# Mutations at the interface of a minibinder and a VOC family protein

The starting design was a 92-residue minibinder that rested its first helix and a long loop against a VOC family protein from Intestinimonas. All structures and binding effects described here were predicted by computation, not measured in a laboratory.

Target sequence: MPIKKVNHIAIAVKDMDEAISFYRDILRLPYRGTQIVEAAGCKAAFFVCGDLEIELVQGIKDFAAVNRFIEKRGEGLYHIAYEVDDLEQDMRYFHSIGVGLRNPEPRPGANHTLVNYIDAEAGHGVISELVQKTAQ

Starting design: DLERRIRRLEFAVDNGQIRLRRYRRRMARAERNPNAPRHRPSDITPEELVAFVLEHGQFDEDYEFDEEGYQALIALAQRLAAQARAELAAAQ

The binder's first helix followed the target from H95 to R107. Its F11 and I18 lay against a target loop, while its R7, R19, R22 and R26 formed salt bridges with the target's acidic E105, D119 and E121. The second helix placed F52 and H56 on target F63. In the binder loop beyond, F59 made a backbone hydrogen bond with target R102, and D60 and D62 paired with target R68 and R73.

Each variant was built from the running best, initially the starting design, and compared with it.

## Variant 1: F11->I and H56->Y

Binder F11, which lay across target L101 to P104, became isoleucine. Binder H56, which touched target F63 and hydrogen-bonded through its backbone to R107, became tyrosine. The pair came out behind in the prediction and was dropped. No reliable pose emerged, so the cause was unclear, although isoleucine may have covered the target loop less well than a flat ring.

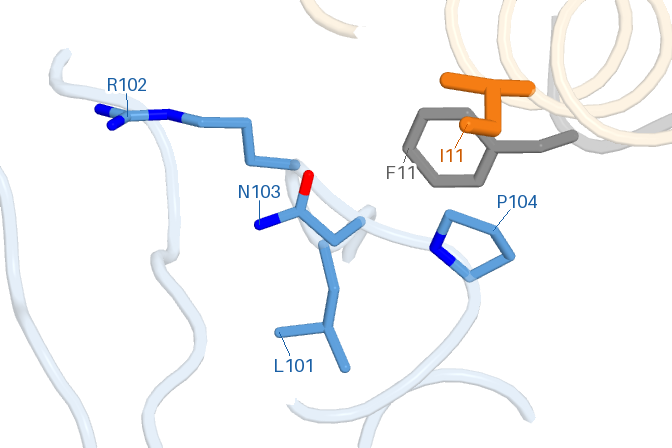
F11->I beside target L101 to P104, with the old side chain gray, the new one orange and target residues blue. The close-ups each come from a single predicted structure, whose polar contacts are dashed; only those that persist from model to model count as bonds in the text.

## Variant 2: I18->E

Glutamate replaced binder I18, which rested on target G98 and G100. Predicted affinity fell, and isoleucine stayed. The complex could not be modelled with confidence. Glycines leave the backbone open to close packing, and a carboxylate there would probably lose water without gaining a compensating charge.

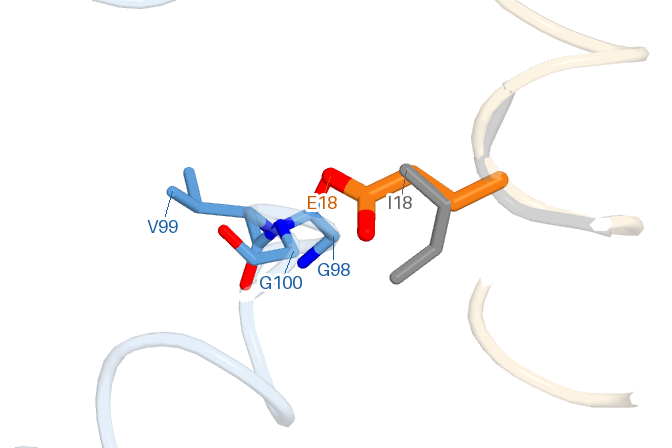
I18->E near target G98, V99 and G100, with the variant laid onto the earlier pose.

## Variant 3: R8->Y

Binder R8, on the first helix and close to the like charge of target R107, became tyrosine. The mutation was predicted to boost binding greatly, and this variant became the running best.

Y8 packed against target P104 and E105 and hydrogen-bonded to E105 and R107, while the backbone of binder G57 gained a bond to target N103. The benefit probably came from exchanging a repulsion for a ring that suited the nonpolar face of proline.

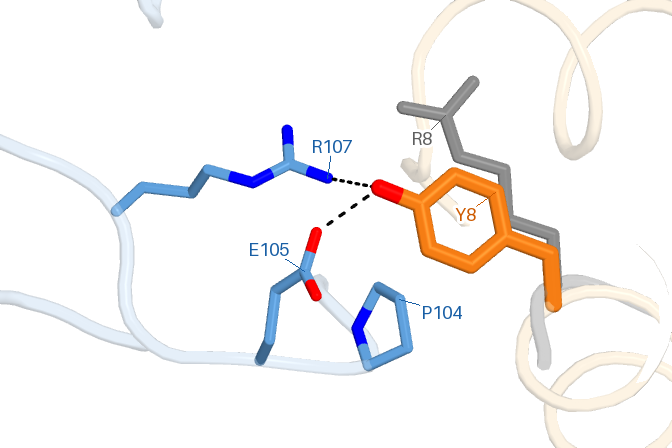
R8->Y with target P104, E105 and R107.

## Variant 4: R22->H and D60->K

Binder R22, salt-bridged to target D119 and E121, became histidine. Binder D60, which touched target A65 and paired with R68, became lysine. The variant was far inferior by the score and was set aside. It gave no dependable pose. Lysine facing target R68 would plausibly be repelled, but its effect could not be separated from that of the histidine.

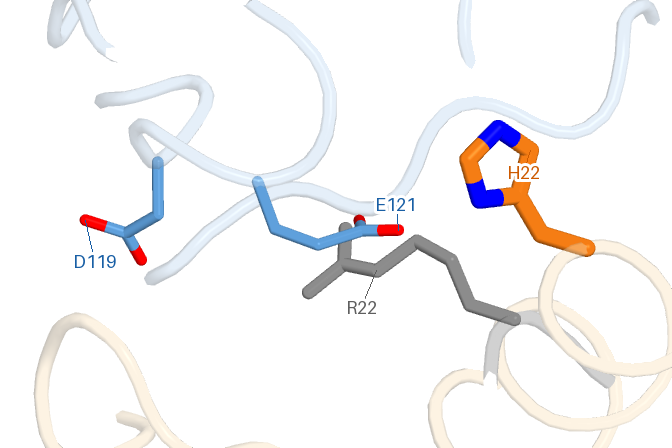
R22->H with target D119 and E121.

## Variant 5: N15->Q and R22->N

On the first helix, binder N15, by now only grazing target G100 and L101, became glutamine, and R22, the partner of target D119 and E121, became asparagine. Predicted affinity rose, and both mutations entered the running best.

Q15 packed against target G100 and L101 and hydrogen-bonded to the L101 backbone. N22 still touched target E121, without the salt bridges. Binder E61 traded its pairing with target R102 for a bond to the A120 backbone, close to the like charge of D119. Glutamine's extra reach may have helped, though neither mutation was tested alone.

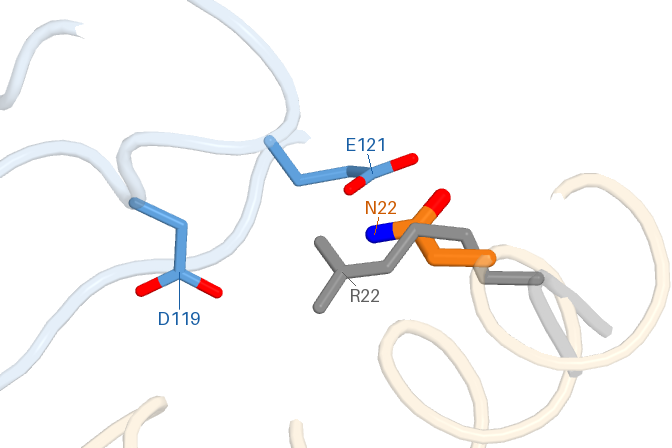
R22->N beside target D119 and E121.

## Variant 6: R40->E and G57->S

Two binder loop residues changed: R40, whose backbone bonded to target K72, and G57, whose backbone bonded to target N103 and R107. With glutamate and serine in their places, the design came out ahead in the prediction and became the running best.

E40 only brushed target K72. S57 kept the bond to target N103 and added packing on P104, while target R107 bonded to binder Q58 instead of positions 8 and 57. A closer fit of the loop was one possible cause, but the credit belonged to the pair.

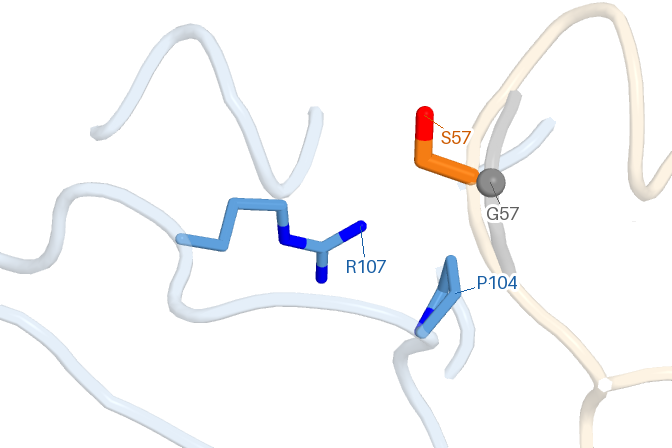
G57->S with target P104 and R107.

## Variant 7: F11->Q

Binder F11, which covered target R102, N103 and P104, was changed to glutamine. This was predicted to diminish binding sharply, so phenylalanine was retained. Q11 still touched target N103 and P104 and bonded to the L101 backbone, but binder Y8 lost its hold on target E105, and binder D14 left H95. A new hydrogen bond apparently could not replace a broad nonpolar surface.

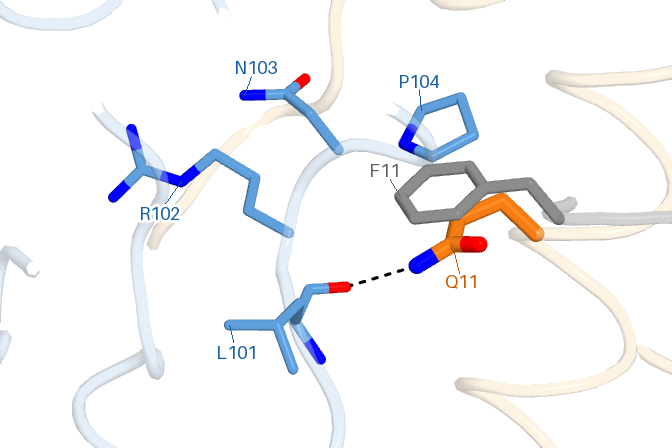
F11->Q against target L101, R102, N103 and P104.

## Variant 8: D60->M and D62->Q

Methionine replaced binder D60, the partner of target R68. Glutamine replaced binder D62, which lay against target R68 and K72 and paired with R73. Predicted affinity fell steeply, and neither was kept.

M60 still touched target R68, whereas Q62 merely skimmed D119 and A120. The pose shifted, and binder I18 lost its packing on target V99 and G100. Removing two negative charges from a basic patch probably loosened the loop and, through it, the helix.

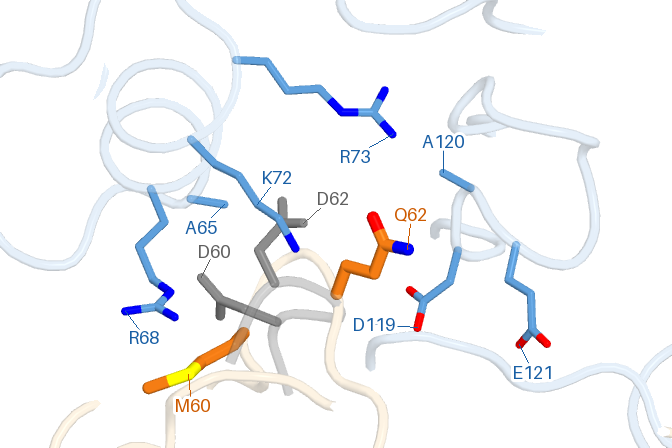
D60->M and D62->Q among target A65, R68, K72, R73 and D119 to E121.

## Variant 9: Y8->H and Q15->V

Binder Y8, on target P104 and E105, became histidine, and binder Q15, on target G100 and L101, became valine. Predicted binding was about unchanged, and the running best stood.

H8 kept the contact with target P104, while V15 scarcely reached L101. Binder R7 lost its salt bridge to target E105, and binder E61 regained one to R102. Unless these changes offset each other, the hydrogen bonds of Y8 and Q15 mattered little, and a largely uncharged ring at position 8 may have sufficed.

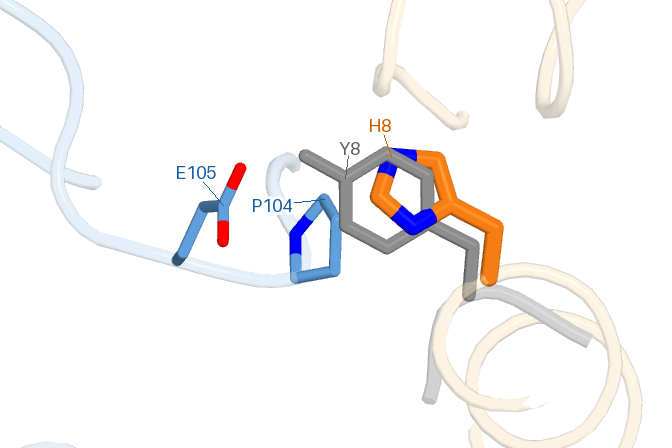
Y8->H beside target P104 and E105.

## Variant 10: Q58->L and D60->M

Binder Q58, which touched target R102 and bonded to R107 and the F63 backbone, became leucine. Binder D60, paired with target R68, became methionine. The mutations were predicted to destabilize the complex severely and were discarded.

L58 packed against target F63 and M60 against R68, without the former polar bonds. Binder I18 again lost its packing on target V99 and G100. That recurrence pointed toward the shared D60->M, although leucine may have added a cost.

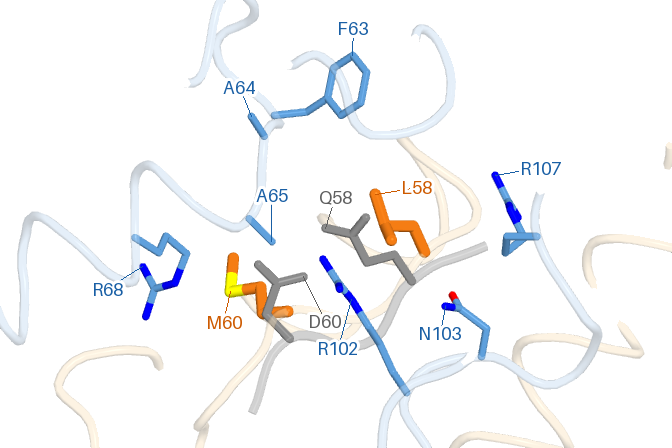
Q58->L and D60->M near target F63, A65, R68, R102 and R107.

## Variant 11: R21->Y and D62->L

Tyrosine replaced binder R21, a first-helix residue in faint contact with target G98, and leucine replaced binder D62, the partner of target R73. The variant came out far behind in the prediction and was dropped. Y21 found no lasting contact, and L62 lay against target R68 and F69. Nonpolar packing seemed a poor substitute for an acid amid basic residues, though the tyrosine could also have contributed.

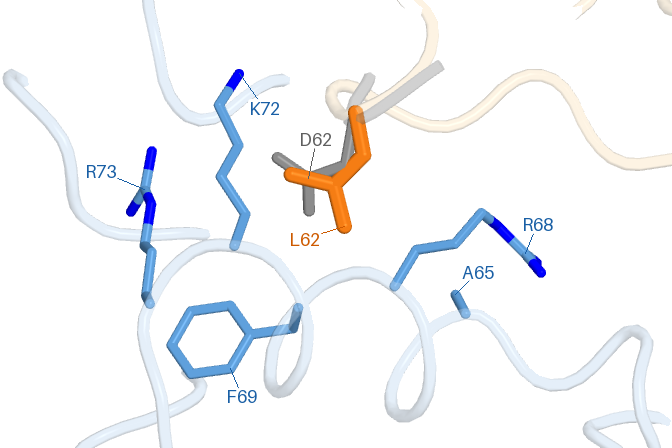
D62->L with target A65, R68, F69, K72 and R73.

## Variant 12: Q58->T and Y63->W

In the binder loop, Q58, which linked target R107 and the F63 backbone, became threonine. Binder Y63, which touched and hydrogen-bonded to target R68, became tryptophan. The design was inferior by the score and was not kept. T58 made only glancing contacts, and W63 stayed on target R68 without the bond. Lost hydrogen bonding at either position could have explained the decline.

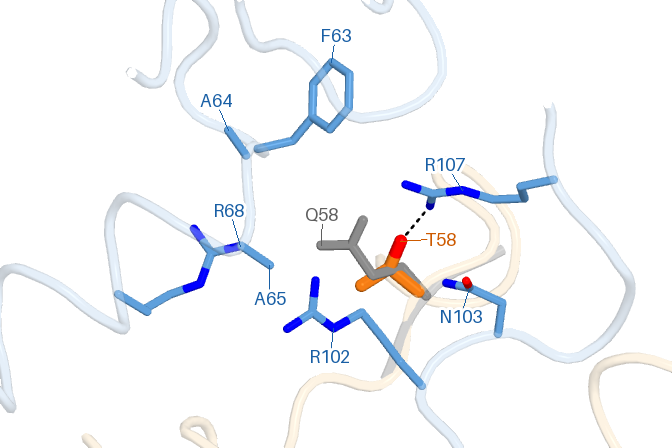
Q58->T near target F63, R102, N103 and R107.

## Variant 13: I18->N and D60->N

Asparagine replaced both binder I18, seated on target G98 to G100, and binder D60, paired with target R68. Predicted affinity fell a long way, and the running best remained.

N18 hardly met the target loop. N60 touched target A65 and R68 but formed no salt bridge. Because asparagine is nearly the shape of aspartate, the result was consistent with a need for charge at position 60, for nonpolar packing at 18, or for both.

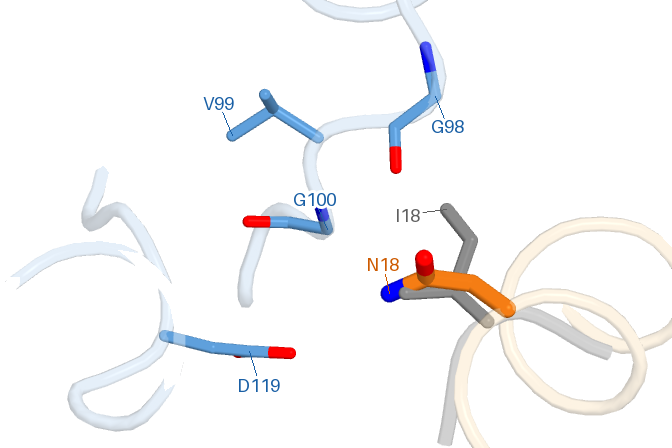
I18->N with target G98, V99, G100 and D119.

## Variant 14: D14->I and E64->Q

Binder D14, which leaned on target H95, became isoleucine, and binder E64, salt-bridged to target K72, became glutamine. The variant was roughly level by the score and was not adopted.

I14 also touched target H95, and binder F11 and Q15 gained contacts there. Q64 had no steady partner, and binder D62 lost its bridge to target R73. Either those salt bridges were worth little or the new contacts compensated.

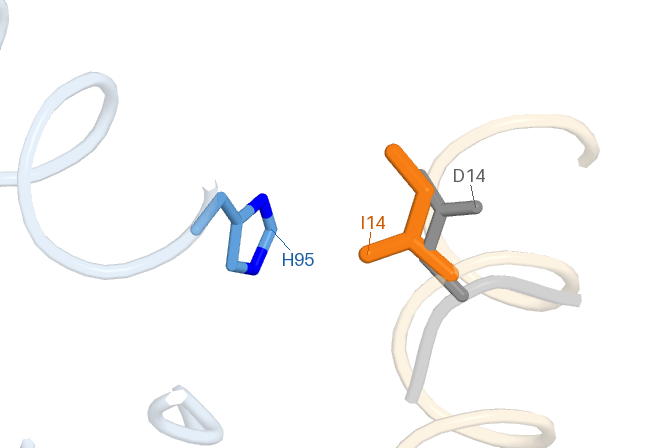
D14->I beside target H95.

## Variant 15: F11->D and E61->D

Aspartate replaced binder F11, on target R102 to P104, and binder E61, which bonded to the backbone of target A120 and E121. The pair was predicted to diminish binding greatly and was dropped. No trustworthy pose was obtained. Given F11->Q, losing the ring was a likely cause, and the shorter acid at 61 may also have fallen short of its partners.

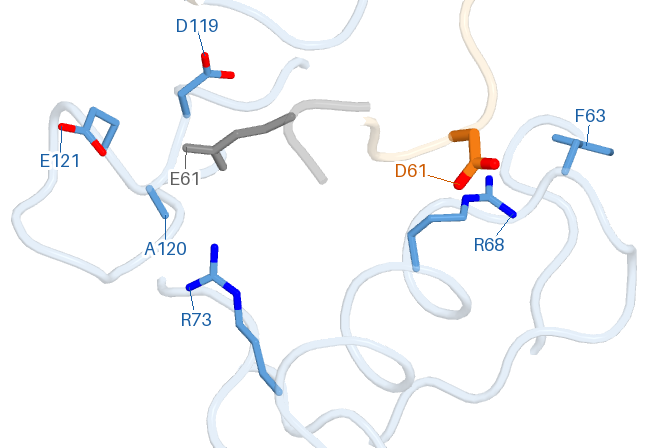
E61->D near target R73, D119, A120 and E121, with the variant laid onto the earlier pose.

## Variant 16: S57->F and D62->W

Binder S57, against target N103 and P104, became phenylalanine, and binder D62, paired with target R73, became tryptophan. The result was far inferior by the score, and neither mutation was kept.

The F57 backbone bonded to target R107, and W62 packed against target R68, F69 and R73. The binder shifted, its I18 losing contact with target V99 and G100. Added bulk or lost charge in the loop may have unseated the helix.

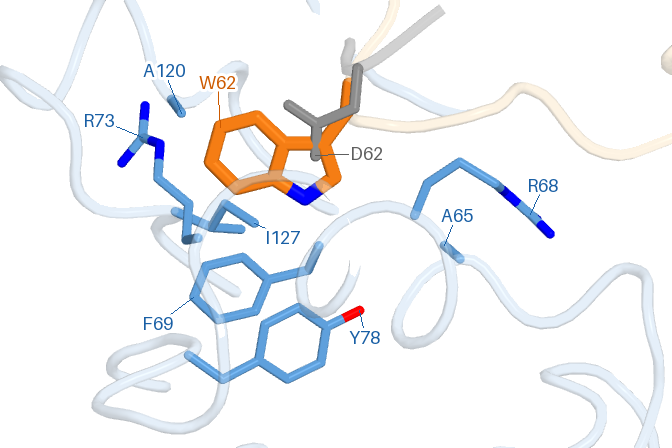
D62->W among target R68, F69, R73, Y78, A120 and I127.

## Variant 17: D60->W

Binder D60, which touched target A65 and paired with R68, was changed on its own to tryptophan. This was predicted to destabilize the complex strongly, so aspartate stayed.

W60 lay against target R68, but the pose moved, and binder Y8 and I18 both lost packing. Position 60 alone could thus disturb distant contacts, probably because its salt bridge helped hold the binder in register.

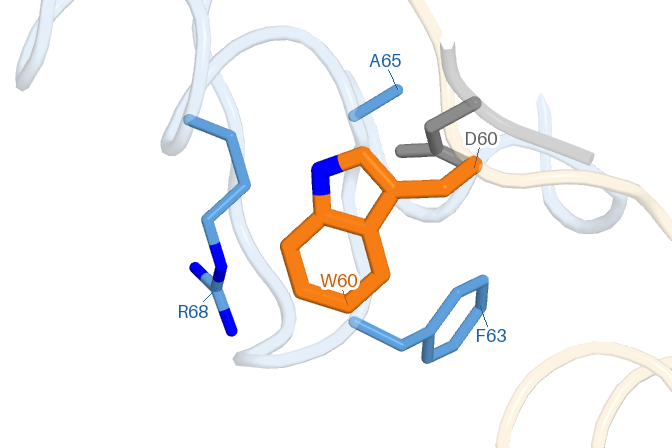
D60->W with target F63, A65 and R68.

## Variant 18: E64->D

Binder E64, salt-bridged to target K72, was shortened to aspartate. Predicted affinity held about steady, and the running best kept glutamate. D64 only just reached target K72, while binder E61 gained a bridge to target R73. As with E64->Q, the K72 pairing appeared dispensable or easily replaced.

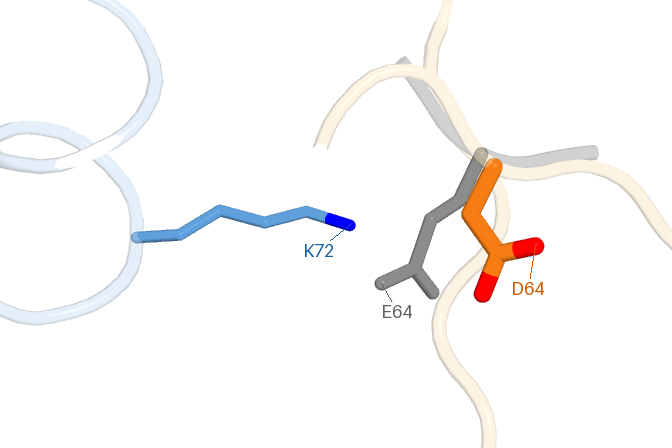
E64->D beside target K72.

## Variant 19: E40->W and D60->A

Binder E40, in marginal contact with target K72, became tryptophan, and binder D60, on target A65 and R68, became alanine. The variant came out far behind in the prediction and was set aside.

Neither new residue held a contact, and binder I18 lost its packing on target V99 and G100. Since alanine is small, the loss of aspartate explained the position 60 results better than crowding did, although a cost from W40 could not be excluded.

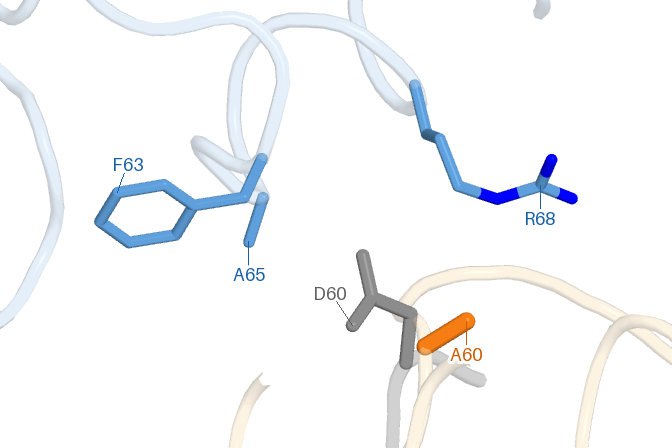
D60->A with target F63, A65 and R68.

## The final design and what the target favored

The best design overall was variant 6, which carried R8->Y, N15->Q, R22->N, R40->E and G57->S. It was far superior to the start by the score, and its interface was predicted with confidence.

Final design: DLERRIRYLEFAVDQGQIRLRNYRRRMARAERNPNAPRHEPSDITPEELVAFVLEHSQFDEDYEFDEEGYQALIALAQRLAAQARAELAAAQ

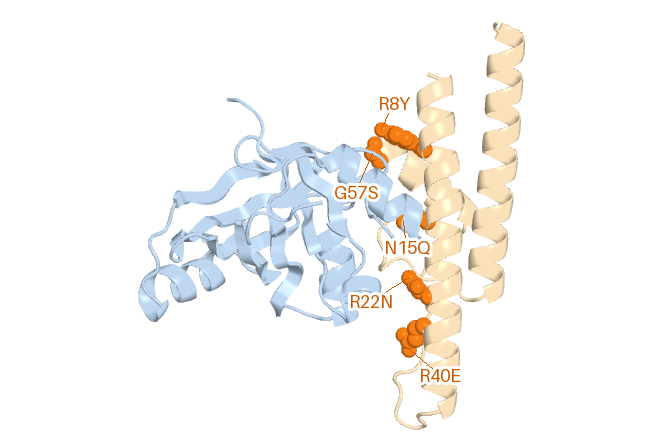
The whole final complex, with the target pale blue, the binder pale orange and side chains that differ from the start as orange spheres.

On the binder's first helix, the predictions favored packing along the target loop from G98 to E105: phenylalanine at 11, a nonpolar side chain such as isoleucine at 18, and an uncharged ring rather than arginine at 8, near target R107. Single mutations supported all three. Binder Q15 with N22, and E40 with S57, were favored as pairs, while positions 14, 15 and 64 tolerated some change.

In the binder loop, the predictions favored aspartate at 60, facing target R68, as every variant lacking it fell far behind. Paired mutations also suggested keeping aspartate at 62, a small residue at 57, and hydrogen-bonding glutamine and tyrosine at 58 and 63. The changes to avoid were polar or charged side chains at binder positions 11 and 18, and neutral, bulky or positive replacements for the two aspartates facing the target's basic helix.